Designing a minibinder against a DUF4019 domain-containing protein

The target was a DUF4019 domain-containing protein from Gammaproteobacteria.

Target sequence: MSCLELTDAEIVKIAEPMMDDIMLGVSRRDYKHHSTNFSVVLKSRLTPEVFLAACDQRETDWGLPGDRELRCLFRKHKSFTLVWVQHYTRTDEQVVAMTTIALKGGRYFVDDFLLH

Starting binder sequence: DEEDKRRLKENKLLRGATLTIEYNAKTGKLRVKVESAEPLTPEQEEAAKRLAESKREIFKVLAASAPDGLFKATFLFGPLVPNKYTTELEVPQ

In silico complex, binder last:
């Protein structure tokens, strides 16, 4: 099955619990929660050290994560990417969250993630 | 998966680096700035360019909505090490 055939609703249903895990990890500085659904590829660069350093930097300027709003979706044969506005408690800046989810061996994994 | 094996190899080549990828909607150019502990080898430069290319479509759409026509984001590759060198690369269309 190709991810190109997924509806927006199906994509969101897959992604929302994974995004919840990612952002709960950010709120709690908990790499195990953050990386619950990570692929091996993503873990190879977004390590616990990188994660904690980013959390330290973000908390100073942005505070803690709040609600998020989906802004767009991109589809490929074996993956899809969601772009969100992620709200934070200490800033009115619109932080961009980019989450790529890939189908690998019949399962979905978070294959890339970025907060900017 | 052969693509995943390639991506793991590229992530290994970029260990310790910081990549800042930028798309400019006014020029159509994709650039990557690499901050690293050592000067990059050609293989490492190619890995950085391939990573940047993988972001082109998304960055293009995001840049089109930006007032200055730019979208820029930074990717850190663990482990965290002091960086002494900066390499600027342009990824052709």

All structures and outcomes described here were predicted by a model, and none was measured in an experiment.

The first trial made the mutation F59→Q in the binder's second helix, and it ranked lower than the starting design, which remained the template. F59 had only grazed target M98, and glutamine found no steady partner on the target. Elsewhere, binder I58 lost contact with target F74, and binder A73 with target H116. The phenyl ring may therefore have mattered indirectly, by holding other interface residues in position.

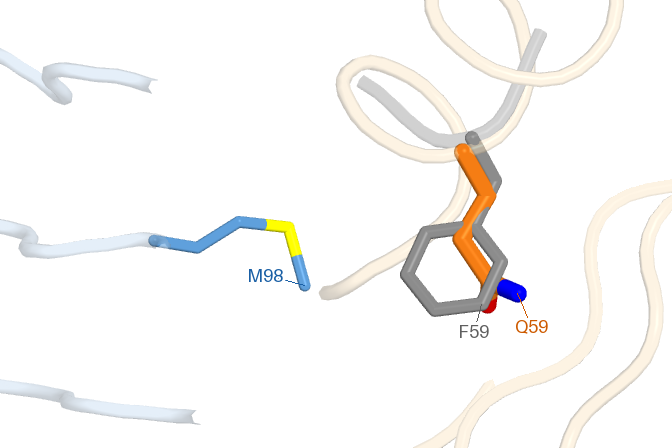
Binder F59→Q near target M98, with the old side chain in gray, the new one in orange and target residues in blue. These views use one predicted model apiece and draw its polar contacts as dashes; the text follows the consensus of the predictions, so the two can differ.

Trial 2, F77→E in the binder's third strand, gave a predicted loss. Phenylalanine had rested against target R45, and glutamate kept that contact while adding a salt bridge. However, binder L76 came away from target V50, and binder L80 from target E49. An aromatic ring offers a broad surface for arginine to lie against, and pairing the charges apparently did not make up for removing it.

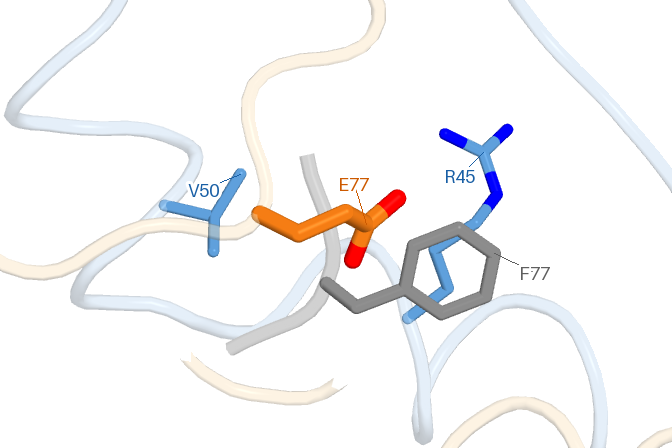
Binder F77→E with target R45 and V50.

With D4→I in the binder's first helix, trial 3 came out behind in the prediction. Aspartate had touched target V41 and formed a salt bridge with target K104. Isoleucine leaned on the lysine but could not pair with its charge, and it no longer reached V41. The missing salt bridge was a plausible cause, although binder L76 and L80 also lost their contacts.

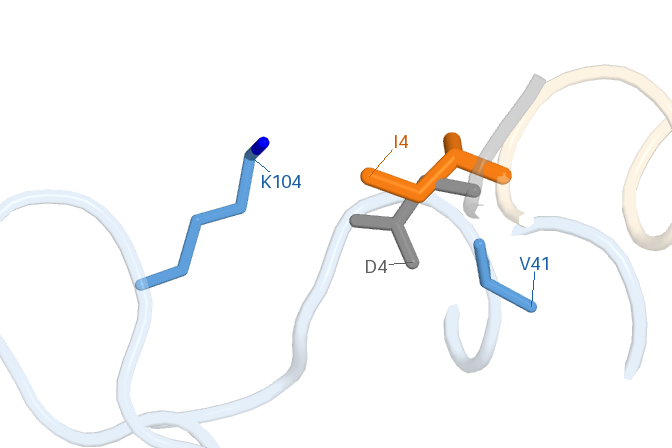
Binder D4→I beside target V41 and K104.

Trial 4 introduced L80→I in a binder loop, and the ranking hardly moved, so the template kept leucine. Both residues lay against target E49 and hydrogen-bonded to it through their own backbone. A main-chain bond needs no particular side chain, which probably made this small change of shape easy to accommodate.

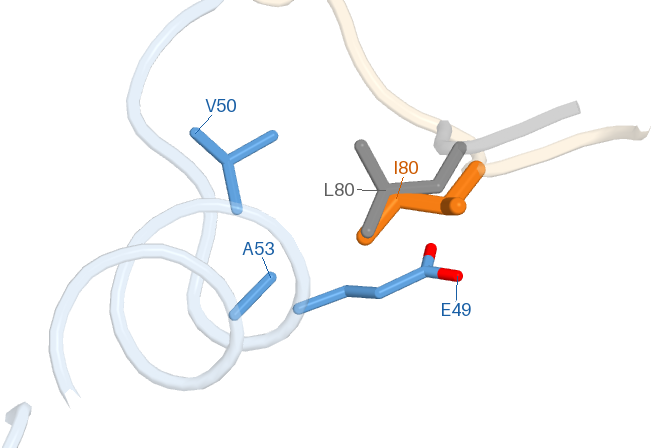
Binder L80→I with target E49, V50 and A53.

In trial 5, the binder mutation D4→F produced a large predicted loss. The ring preserved contact with target V41, but the salt bridge to target K104 disappeared, as did the hydrogen bond from binder R7 to the backbone of target D111. Both hydrophobic replacements had removed the charge pair with K104, suggesting that the carboxylate was worth more here than extra nonpolar surface.

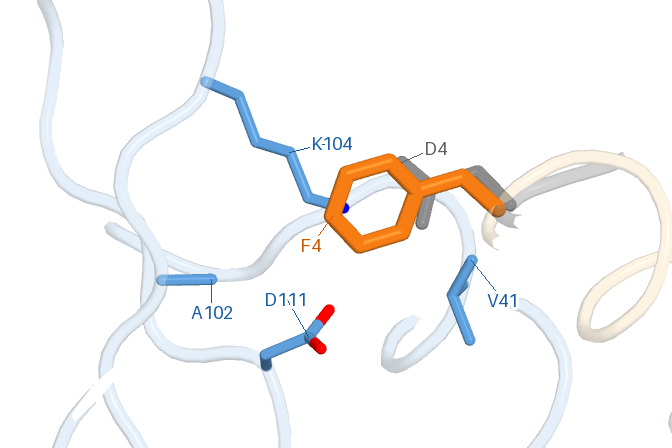
Binder D4→F among target V41, A102, K104 and D111.

Trial 6 placed L51→F in the binder's second helix, and the modelled interface improved. Leucine had made no consistent contact with the target, whereas phenylalanine reached target R45. The longer, flat side chain likely helped by covering more of an arginine already touched by binder F77. The gain came even though binder L76 and L80 lost their contacts with target V50 and E49, so those same losses were unlikely to be the whole explanation in trials 2 and 3. This variant became the template.

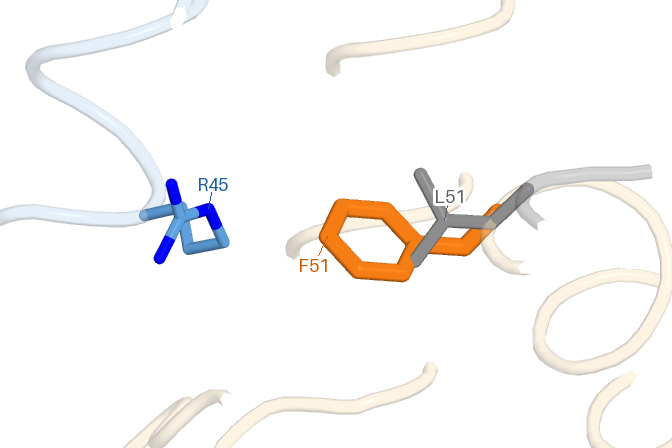
Binder L51→F next to target R45.

L62→M, also in the binder's second helix, was predicted to be harmless in trial 7, but it offered no advantage and was not kept. Leucine had touched target V83, and the flexible methionine extended to target V96 and M98 as well. Other contacts appeared, including binder F71 with target M98, while binder I58 lost target F74. The contacts did not explain why this wider coverage brought no benefit.

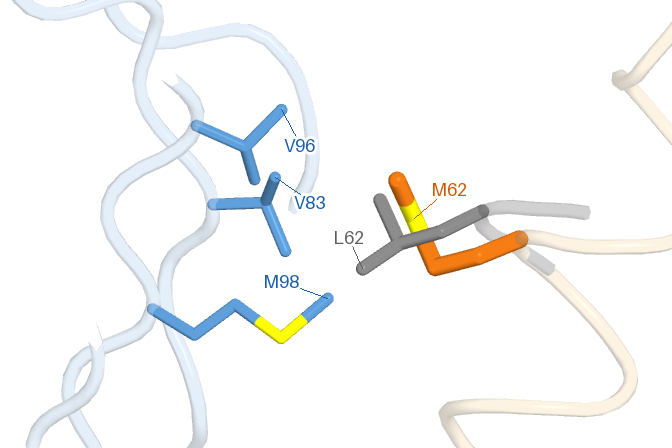
Binder L62→M with target V83, V96 and M98.

Trial 8 made L76→T in the binder's third strand and came out ahead in the prediction. Leucine had only brushed target R45, V50, A53, A54 and Q57, while threonine settled against V50. Binder G78 gained a main-chain hydrogen bond with the backbone of target R45, and binder L80 recovered its packing and hydrogen bond with target E49. Threonine is smaller and well suited to strands, so it may have let this segment sit closer to the target. The template now carried both F51 and T76.

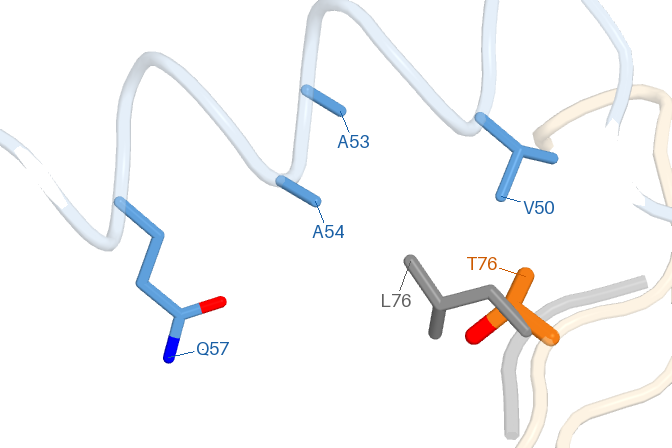
Binder L76→T alongside target V50, A53, A54 and Q57.

Trial 9 trimmed the same binder position with T76→S and ranked about level with the template. Serine maintained the contact with target V50, so threonine's extra methyl group seemed dispensable. What the two shared, a small side chain bearing a hydroxyl, was a likelier source of the advantage over leucine than branching. Threonine stayed.

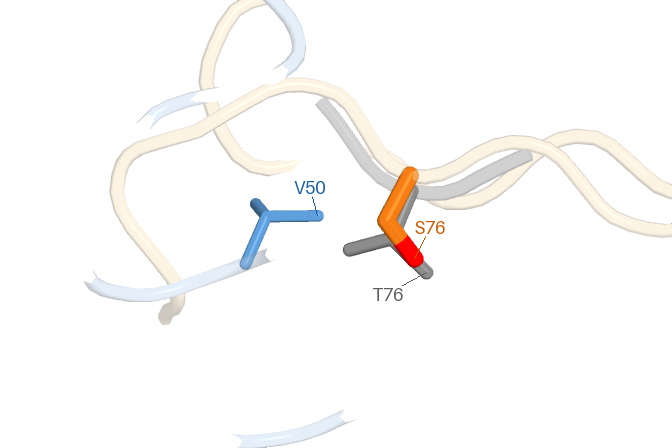
Binder T76→S beside target V50.

The prediction was essentially unchanged by F71→W in the binder's third strand, the mutation in trial 10. Phenylalanine already contacted target V96 and H116, and the larger indole added target L114. There appeared to be room for a bigger aromatic group but little reward for it, and F71 was retained.

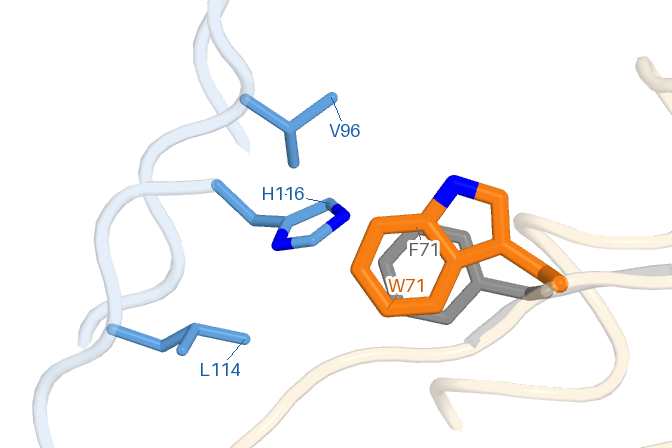
Binder F71→W with target V96, L114 and H116.

Trial 11, R7→A in the binder's first helix, brought neither a predicted gain nor a loss. Alanine still touched target V41 but gave up the salt bridge to target D111. It also removed a positive charge that had sat close to target K104, so the lost attraction and the relieved repulsion may have roughly cancelled. The template kept arginine.

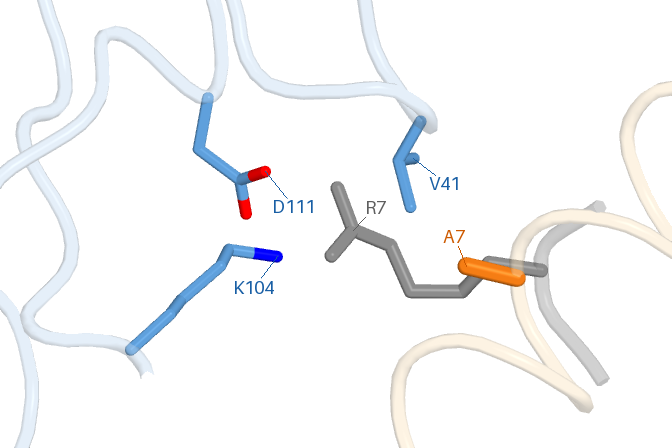
Binder R7→A near target V41, K104 and D111.

One turn along that helix, trial 12 introduced N11→L, and the modelled interface deteriorated sharply. The asparagine amide had hydrogen-bonded to target S44 and to the backbone of target V41. Leucine, though similar in size, could only rest against V41. Its side chain cannot donate or accept hydrogen bonds, so it probably left polar groups on the target covered but without a partner.

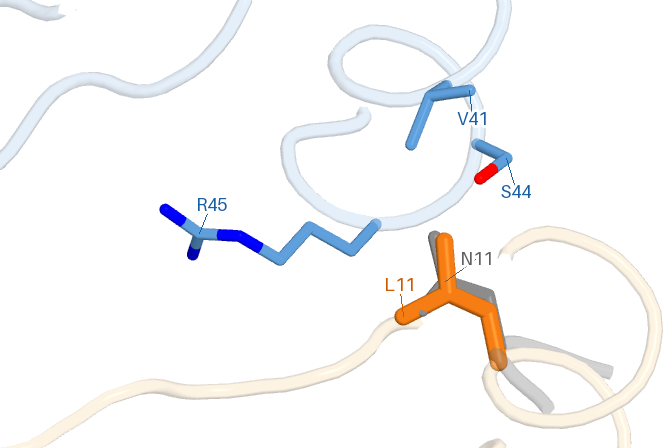
Binder N11→L with target V41, S44 and R45.

In trial 13, L8→V in the binder's first helix ranked much the same as the template and was not carried forward. Valine reached target V40 and V41 just as leucine had. A shorter hydrophobic side chain seemed sufficient for this nonpolar patch on the target helix.

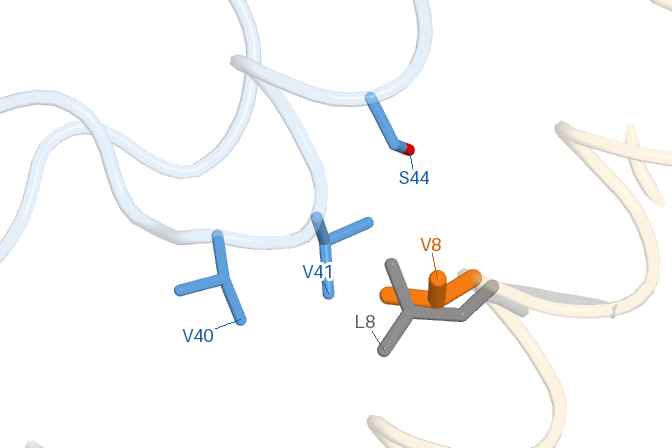
Binder L8→V facing target V40, V41 and S44.

Trial 14 repeated the binder loop mutation L80→I on the updated template, and it was again neutral in the prediction. Either residue now touched target V50 as well as E49, with the backbone hydrogen bond to E49 intact. The two isomers looked interchangeable in both settings, and leucine remained.

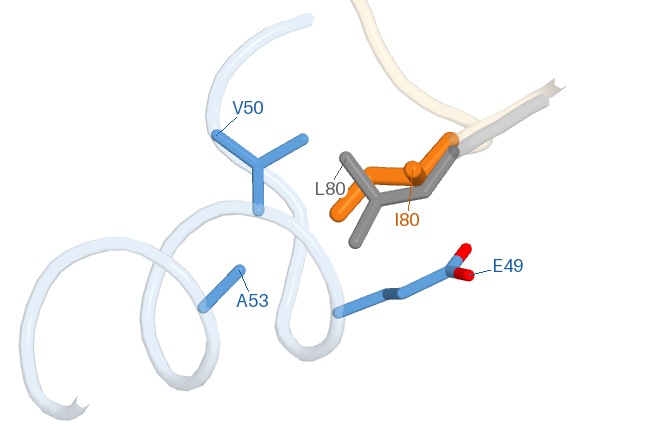
Binder L80→I shown against target E49, V50 and A53.

R7→S in the binder's first helix left the ranking about where it was in trial 15, and the template did not change. Like alanine, serine held on to target V41 while shedding both the salt bridge to target D111 and the like-charge approach to target K104. This supported the idea that arginine's charge contributed little overall between oppositely charged neighbors.

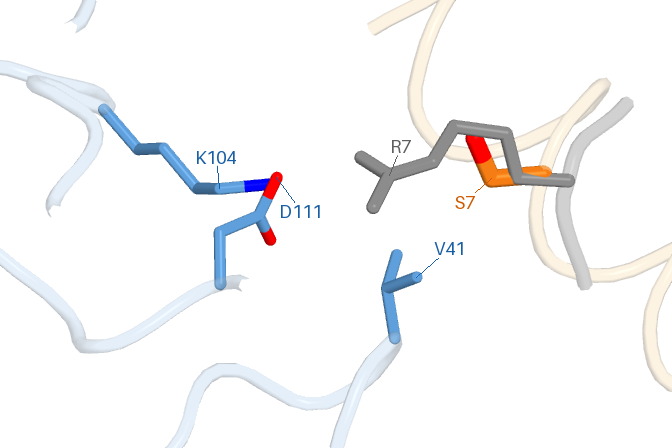
Binder R7→S with target V41, K104 and D111.

Trial 16 put L8→Y into the same binder helix, a mutation predicted to be harmless but no better, so it was not adopted. Where leucine had contacted target V40 and V41, tyrosine lay against target V40 and S44. Binder D4 also came near the like-charged target D111. The ring presumably supplied enough nonpolar surface to stand in for leucine despite its shifted footprint.

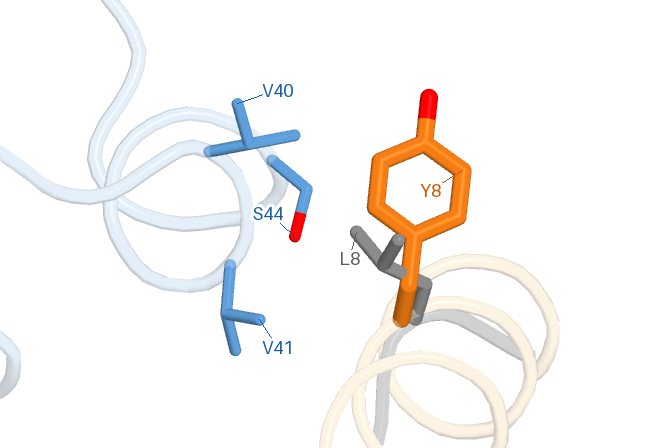
Binder L8→Y near target V40, V41 and S44.

Trial 17, F77→D in the binder's third strand, ranked far lower than the template. Aspartate still touched target R45 but formed no salt bridge, and binder L80 lost its hold on target E49. New hydrogen bonds from binder R7 and R15 to the target backbone, at D111 and S44 respectively, did not compensate. Together with the glutamate result, this suggested that R45 was better served here by a broad ring than by a negative charge.

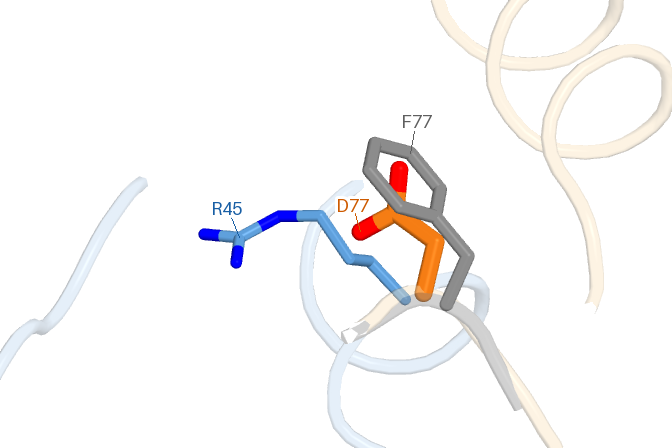
Binder F77→D next to target R45.

In trial 18, L8→N in the binder's first helix was predicted to be harmful. Asparagine stayed in contact with target V41 but lost target V40. Leucine, valine and tyrosine had all reached V40, so a small polar amide was probably a poor match for that hydrophobic surface.

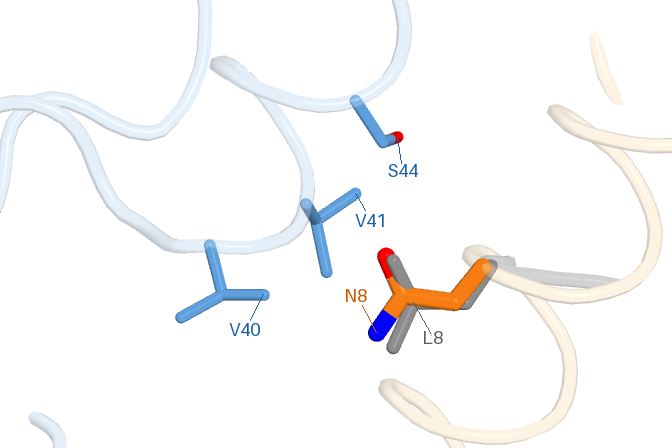
Binder L8→N with target V40, V41 and S44.

The best design overall was the template from trial 8, which carried L51→F and L76→T and ranked far higher than the start, with a confidently predicted interface.

Final binder sequence: DEEDKRRLKENKLLRGATLTIEYNAKTGKLRVKVESAEPLTPEQEEAAKRFAESKREIFKVLAASAPDGLFKATFTFGPLVPNKYTTELEVPQ

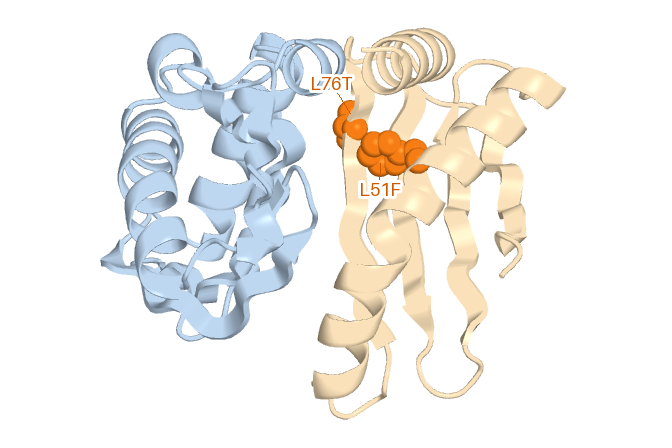
The whole final complex, with the target in pale blue, the binder in pale orange and the changed binder side chains, F51 and T76, as orange spheres.

Taken together, the predictions favored a binder that met target R45 with aromatic rings at positions 51 and 77. They also favored a small residue, threonine or serine, at binder position 76 against target V50, accompanied by backbone hydrogen bonds from binder G78 and L80 to target R45 and E49. On the binder's first helix, they preferred aspartate at position 4 for target K104, asparagine at 11 for target S44 and the V41 backbone, and an aliphatic or aromatic side chain at 8 for target V40.

The target's strands were covered mostly by hydrophobic binder residues, with I58 and V61 around target F74, and F71, A73 and F75 across target V96, L114 and H116. Binder K55 added a salt bridge to target D112. Of these binder residues only F71 was varied, so the importance of the others rested on modelled contacts alone. Binder positions 7, 62, 71 and 80 tolerated the substitutions tried without gaining from them.

The predictions argued against hydrophobic replacements for binder D4 or N11, acids at position 77, and polar amides at positions 8 or 59. An added contact or salt bridge was not enough by itself to raise predicted affinity, which seemed to depend more on each side chain suiting the size and polarity of its surroundings.